# Reading a minibinder interface through its substitutions

Our target is the putative plant transposon protein domain-containing protein from Cephalotus follicularis.

Target sequence: MKEFYVNILTSSSVDLCTKVKYKEIELSYKTLASILDIPCEGARGWNQRNWIIDSAFNKEECVRMLFGESAHVMQRMYSRNLSLHLRFLHCVVAIHILPKVGGFDEVTHIEAFMMFHIITGQKINVPKLIINHMQAMHSRENARLPYSNIITKILMHFRVDLSGELHHAL

Starting binder: NSLKKYIKFLDRFLKQYKPFKGKSLEEVLEENPDASPEDLLEEAYGSVGYESFKKDFLKSFYKFLESQ

Computed backbone of the complex, before any changes:
């Protein structure tokens, strides 16, 4: 919903704060994990434009596991260079978990980070990554807003009335 | 290892697909190297069949992540 994204606040106390139909929503990644019934443990590094800087994350190993031993971390990553199983995993990540509008021919740094944790059996905090992605989409002028089904579940959890349009509050 | 576990998990779901007019998904991707696997699967299953597959796949995928 547009109101969900437009009203996102820069919060210091919880992972995401917004307001919909006069209800203040304070969403933690743990609450989102409960709403979606999925784990919220593990890596939660976030960087939209470059590799995660984390002593537990080896970007060179990540690139080599996804693209082969001769791949280099400074090269652009392309979906066509992934094996069948990894290309499918990239589609799952880029369409369903961290949905994006375009650029499906490329694998982004955060997409590769997530794929690496999945294929190496390392825990990854998907709810936290979803919240981070929501916040990143808030700051963009793109008209296409992701997660309509998840946002509906969030609004139901916080008992927001979904039956009508909002009017200007007095 | 965990990559082999992921490959095994995915192969189970891909075995539920009908052949792409006698071709495997791998063969079709080799012929269409820039094609999206999702678009190819949607074409093969039709929109309704693929939506049902996606719902089942995502449910099982999150359980696979939990089991790691």

Every structure here is a model, and every effect on binding is a computed estimate that no experiment has tested.

## 1. Tyr6→Phe and Leu58→Ala

We begin with binder Tyr6, which rests against target His85 and Leu89 and hydrogen-bonds to their backbone, and Leu58, which touches target His96. The mutant ranks worse than the start, which remains our working design. The model cannot place it reliably, so lost hydroxyl bonds and reduced packing are only possible explanations.

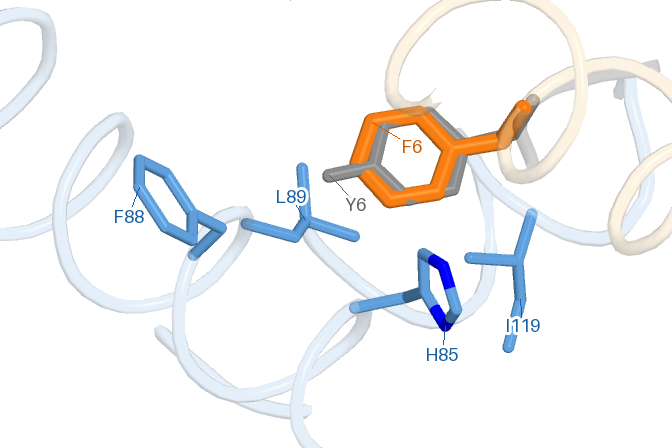
Tyr6→Phe near target His85, Phe88 and Leu89, with the old side chain gray, the new one orange and target residues blue. Dashes in these pictures mark polar contacts in a single prediction; a bond that most other predictions lack is treated as absent in the text.

## 2. Leu10→Phe, Glu26→Asp and Asp34→Glu

Binder Leu10 meets target His85 and Phe88, Glu26 meets target Leu84, and Asp34 grazes target Arg80. Together, these substitutions are predicted to diminish binding. With no dependable pose, we have no contacts to explain why.

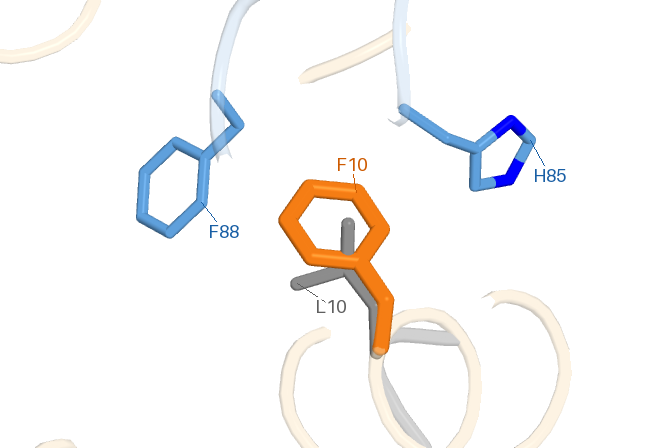
Leu10→Phe beside target His85 and Phe88.

## 3. Tyr6→Glu and Pro33→Arg

Now charges replace the binder's hydrogen-bonding Tyr6 and its loop residue Pro33, whose backbone bonds to target Arg87. The pair is predicted to be strongly deleterious. Its placement is uncertain, though a carboxylate plausibly makes a poor replacement for a ring packed against target Leu89.

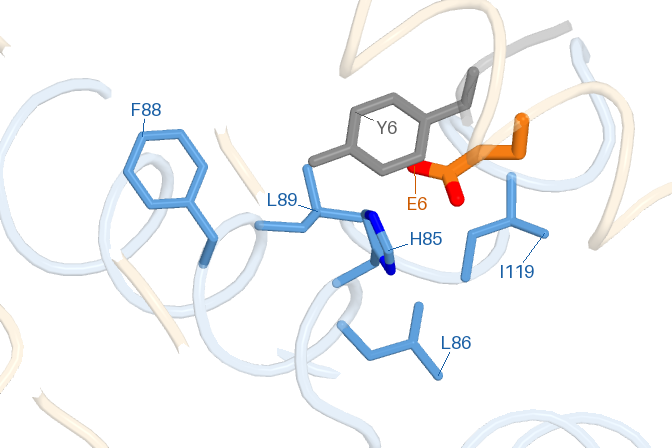
Tyr6→Glu near target His85, Leu89 and Ile119.

## 4. Glu38→Leu, Lys54→Met and Glu66→Lys

On the binder's third helix, Glu38 touches target Ile95. On the fourth, Lys54 and Glu66 touch target His96 and Pro39, respectively. This mutant ranks far better and becomes the working design.

Leu38 spreads across target Phe88, Cys91, Val92 and Ile95. The other two positions keep their partners, while binder Tyr50 gains packing and a hydrogen bond with target His96. Leucine probably suits this greasy patch because it can be buried without stripping water from a charge, but we cannot apportion credit among the three substitutions.

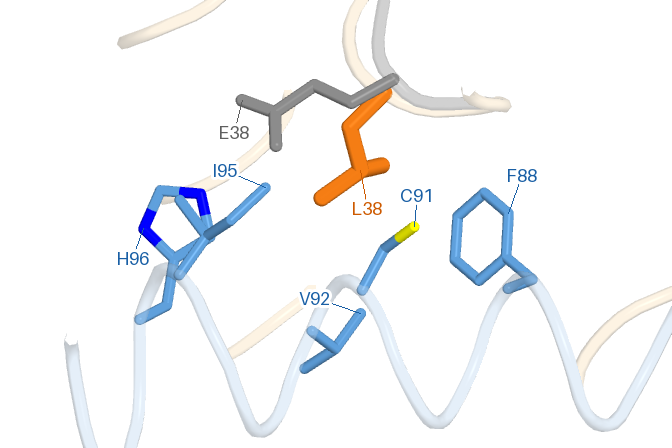
Glu38→Leu beside target Phe88, Cys91, Val92 and Ile95.

## 5. Leu38→Tyr and Tyr62→Leu

Binder Leu38 covers that patch, and Tyr62 leans on the target's own Ile38. By the score, the mutant is inferior. Leu62 keeps its partner, but Tyr38 retains only target Ile95, and binder Tyr50 leaves target His96. Tyrosine may be the wrong shape for the space leucine fills.

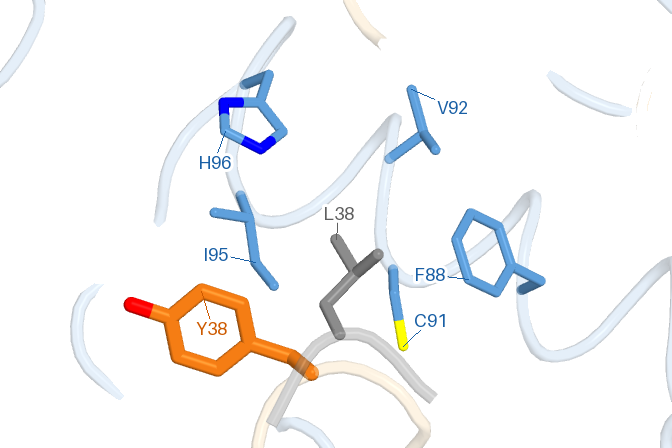
Leu38→Tyr near target Phe88, Ile95 and His96.

## 6. Leu25→Met, Leu38→Gly and Phe57→Leu

All three binder residues touch target Phe88, with Leu25 also reaching target Leu84 and Phe57 target Val92. Predicted binding falls sharply. Met25 and Leu57 keep those partners, but Gly38 merely brushes target Cys91, and binder Tyr50 again disengages. Glycine likely leaves the patch uncovered and may loosen the helix.

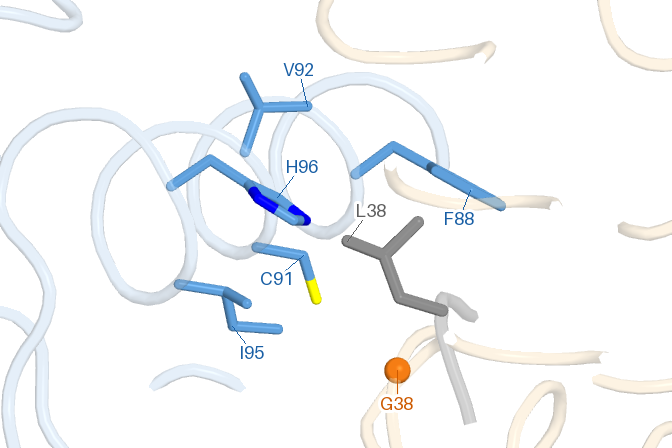
Leu38→Gly opposite target Phe88, Cys91, Val92 and Ile95.

## 7. Ile7→Thr, Leu25→Phe and Pro37→Leu

Binder Ile7 contacts target His85, Leu25 contacts target Leu84 and Phe88, and Pro37 nestles against target Arg87, Phe88 and Cys91. This combination ranks worse. Thr7 and Phe25 preserve their contacts, whereas Leu37 keeps only target Phe88 and binder Leu38 loses target Val92. Compact proline perhaps seats the third helix better.

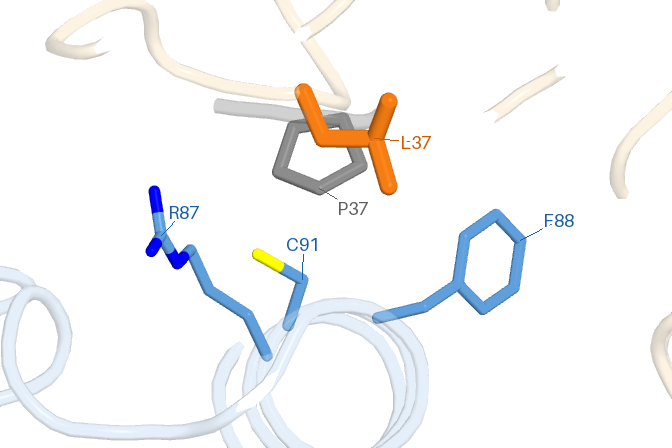
Pro37→Leu beside target Arg87, Phe88 and Cys91.

## 8. Ile7→Leu, Leu58→Asn and Lys66→Leu

These binder positions touch target His85, His96 and Pro39, respectively. The mutant is predicted to bind far worse. No trustworthy pose emerges, so the cause stays open.

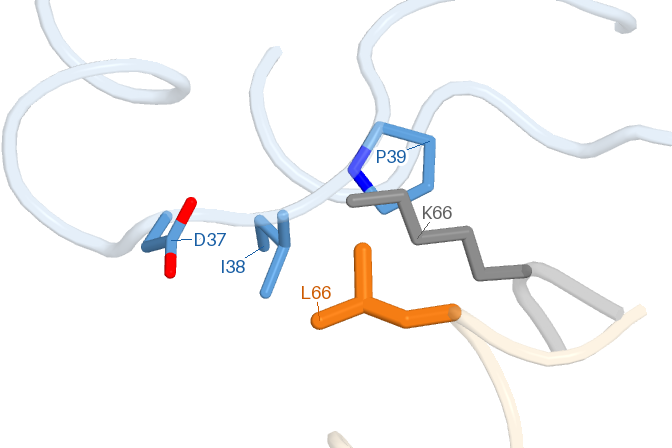
Lys66→Leu near target Asp37, Ile38 and Pro39.

## 9. Leu10→Met and Met54→Arg

Binder Leu10 lies against target His85 and Phe88, and Met54 against target His96. Changing both is predicted to be highly deleterious. Each keeps its partners, so look at the neighbors: binder Leu38 loses target Val92, and Tyr50 loses target His96. A flexible methionine or a bulky, charged arginine may disturb the surrounding fit.

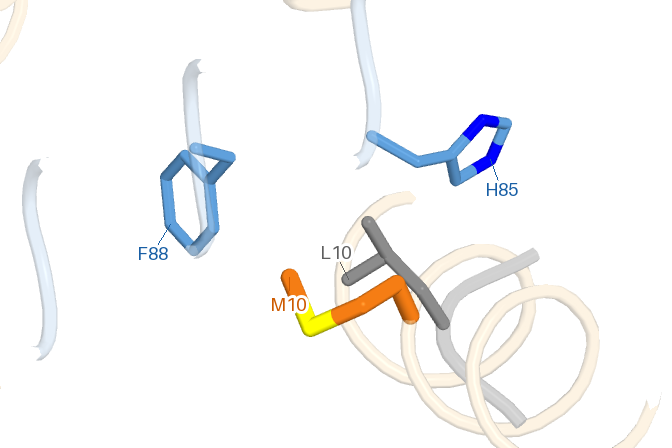
Leu10→Met beside target His85 and Phe88.

## 10. Ser60→Ala and Tyr62→Phe

In the binder's fourth helix, Ser60 has no stable target contact, while Tyr62 touches target Ile38. The pair is predicted to boost binding, and we carry both forward.

Phe62 now reaches target Ile97 and Val126 as well. Without its hydroxyl, the ring may settle more easily among these nonpolar side chains. Alanine favors helices, so it could contribute too.

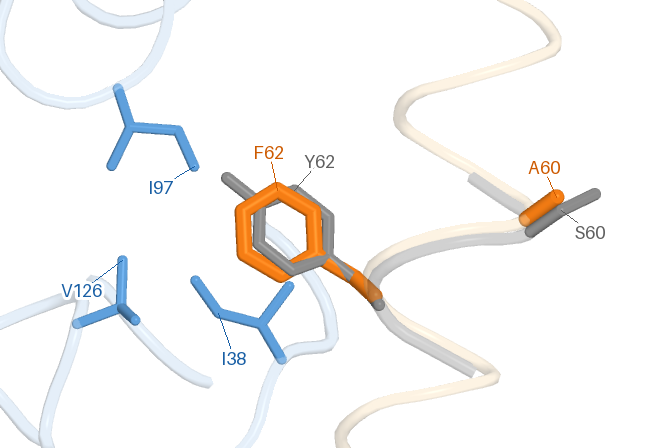
Tyr62→Phe and Ser60→Ala, shown with target Ile38, Ile97 and Val126.

## 11. Ile7→Asn and Leu29→Asn

Binder Ile7 sits against target His85, and Leu29 against target Leu84. The double asparagine mutant ranks better and is our new working design.

Both positions keep their partners. Binder Leu3 gains target Leu86 and Leu25 gains target His85, while Pro33 and Pro37 release target Arg87, and Pro37 also leaves target Cys91. Polar amides may suit partly exposed positions, but this mixed exchange of contacts does not clearly explain the gain.

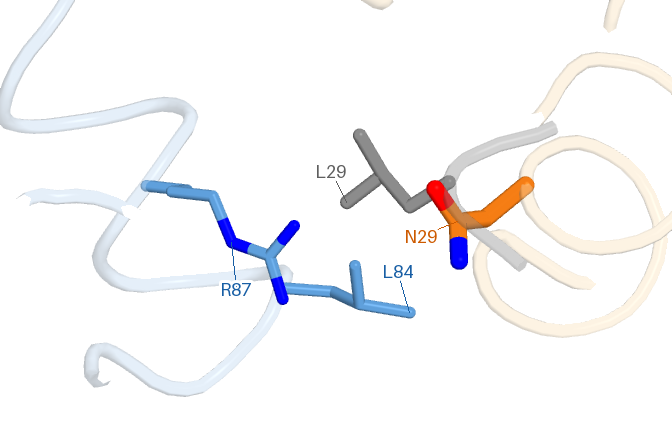
Leu29→Asn near target Leu84 and Arg87.

## 12. Phe13→Leu and Leu25→Val

Binder Phe13 makes no lasting target contact, while Leu25 touches target Leu84 and His85. Shrinking both is predicted to diminish binding greatly. Leu13 stays off the target and Val25 keeps its partners, but binder Glu26 loses target Leu84. So small a change explains little, and the binder's own packing may be suffering.

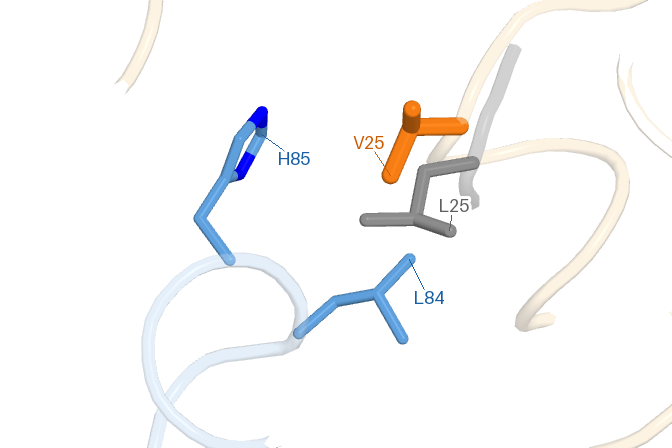
Leu25→Val beside target Leu84 and His85.

## 13. Tyr6→Phe, Leu14→Phe and Leu25→Val

Recall that binder Tyr6 bonds to the target backbone. Leu14 touches target Phe88, and Leu25 spans target Leu84 and His85. The mutant is far inferior by the score. Phe6 adds packing with target Ile118 and Ile119 but forfeits the hydrogen bonds. Phe14 keeps its partner, and Val25 loses target His85. Extra nonpolar contact apparently cannot repay these losses.

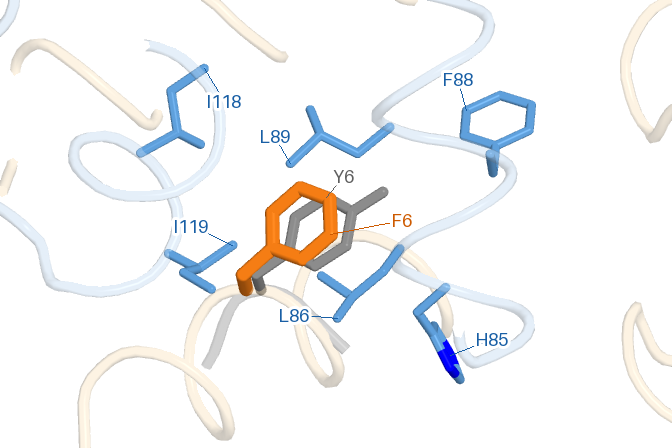
Tyr6→Phe among target His85, Leu89, Ile118 and Ile119.

## 14. Tyr6→Phe, Phe20→Val and Glu42→Lys

This time binder Tyr6 changes alongside two residues with no consistent target contact. The result ranks far worse. Phe6 again trades hydrogen bonds for packing, while binder Asp11 and Leu14 stop packing against target His85 and Phe88, respectively. The missing hydroxyl is a recurring suspect, although the other substitutions could act through the fold.

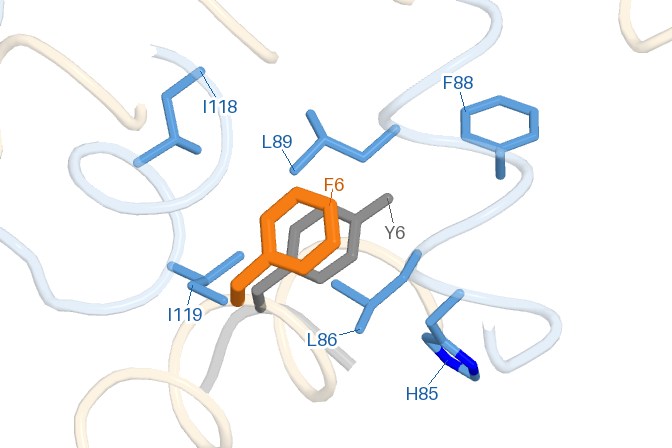
Tyr6→Phe near target His85, Phe88, Leu89 and Ile119.

## 15. Leu10→Val, Leu14→Tyr and Glu26→Lys

Both binder leucines touch target Phe88, Leu10 also meets target His85, and Glu26 lies against target Leu84. We see much worse predicted binding. Val10 and Tyr14 retain their partners, but Lys26 scarcely reaches the target, binder Tyr6 loses its bond to target Leu89, and Phe53 leaves target Phe88. Altered shapes may shift the first helix.

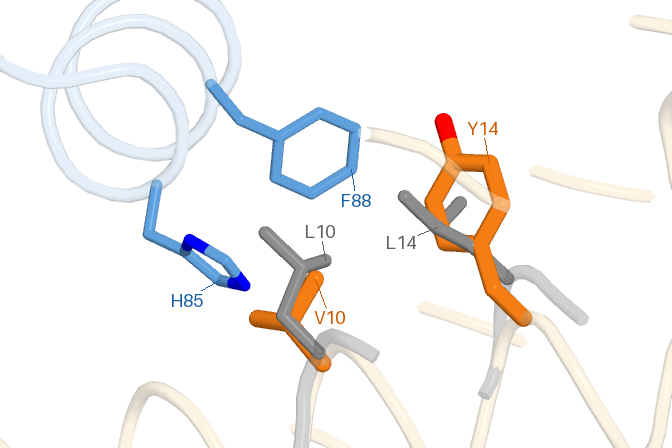
Leu10→Val and Leu14→Tyr beside target His85 and Phe88.

## 16. Tyr6→Val and Leu38→Met

In the working design, Tyr6 holds target His85 and Leu89, and Leu38 covers target Phe88 and Cys91. These substitutions are predicted to be severely deleterious. Met38 actually adds target Val92 and Ile95, but Val6 touches only target Ile119, and binder Leu3 loses its backbone bond to that residue. Losing the first helix's anchors probably outweighs any benefit from methionine.

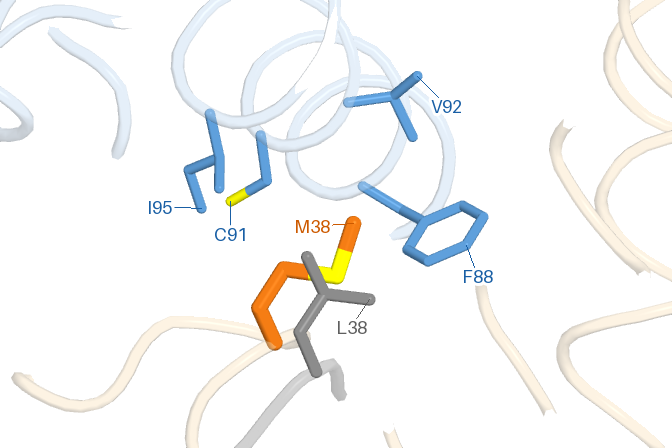
Leu38→Met beside target Phe88, Cys91, Val92 and Ile95.

## 17. Ser36→Thr and Ser67→Asn

Neither binder serine, one in a loop and one in the fourth helix, steadily contacts the target. The change is predicted to be neutral, so the working design stands. Thr36 just skims target Cys91 and Asn67 remains unengaged, consistent with mild changes at the periphery.

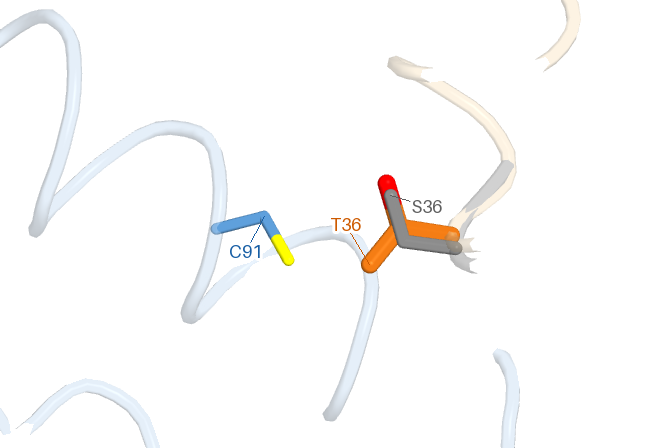
Ser36→Thr near target Cys91.

## 18. Phe13→Leu and Tyr50→Met

Binder Phe13 has no regular target partner, whereas Tyr50 packs against and hydrogen-bonds to target His96. This mutant ranks far worse. Neither new residue holds the target, and binder Leu38 and Phe53 lose target Phe88, though Leu41 gains it. The lost tyrosine bond is a plausible cause, but Phe13→Leu also appears in mutant 12 and may share the blame.

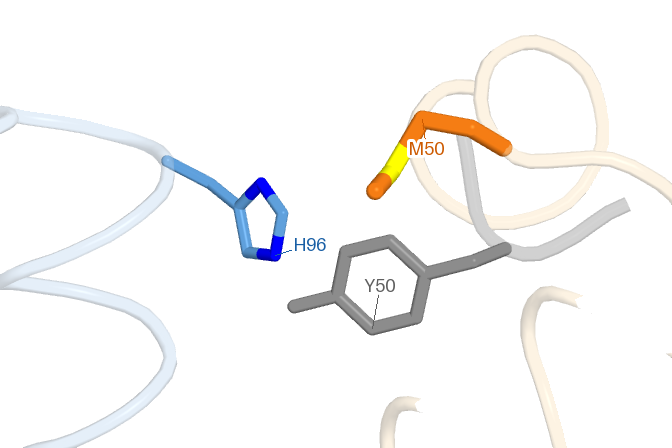
Tyr50→Met near target His96, with the old binder laid onto the new pose.

## What this target wants from a binder

Our best design is mutant 11, which ranks far better than the start and carries Ile7→Asn, Leu29→Asn, Glu38→Leu, Lys54→Met, Ser60→Ala, Tyr62→Phe and Glu66→Lys.

Final binder: NSLKKYNKFLDRFLKQYKPFKGKSLEEVNEENPDASPLDLLEEAYGSVGYESFMKDFLKAFFKFLKSQ

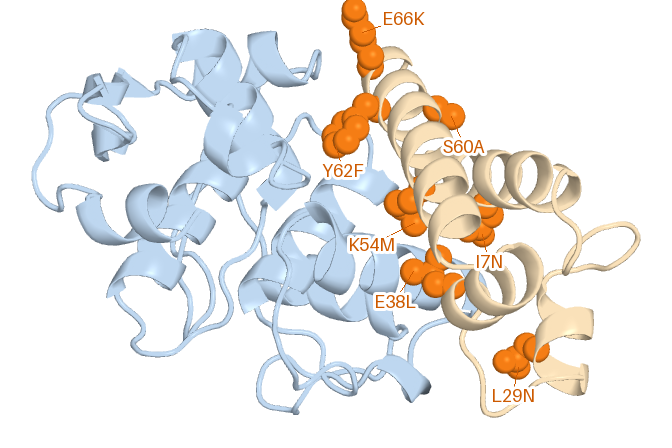
The final complex, with the target pale blue, the binder pale orange and side chains that differ from the start as orange spheres.

The predictions favor nonpolar coverage of the target helix around Phe88, supplied by binder Leu10, Leu14, Pro37, Leu38, Phe53 and Phe57. They also favor leucine at binder position 25, beside target Leu84, and phenylalanine at 62, against target Ile38 and Val126. Two binder tyrosines add directional bonds, Tyr6 to the backbone of target His85 and Leu89, and Tyr50 to target His96, which binder Met54 also touches. Binder positions 7 and 29 accommodate polar asparagine.

The models argue against replacing either tyrosine, putting glutamate, glycine or tyrosine at binder position 38, reshaping Leu10, or shrinking Phe13 and Leu25. Because the substitutions always come in groups, each of these preferences remains an inference. Overall, the predictions favor snug hydrophobic packing that leaves the tyrosine hydrogen bonds intact.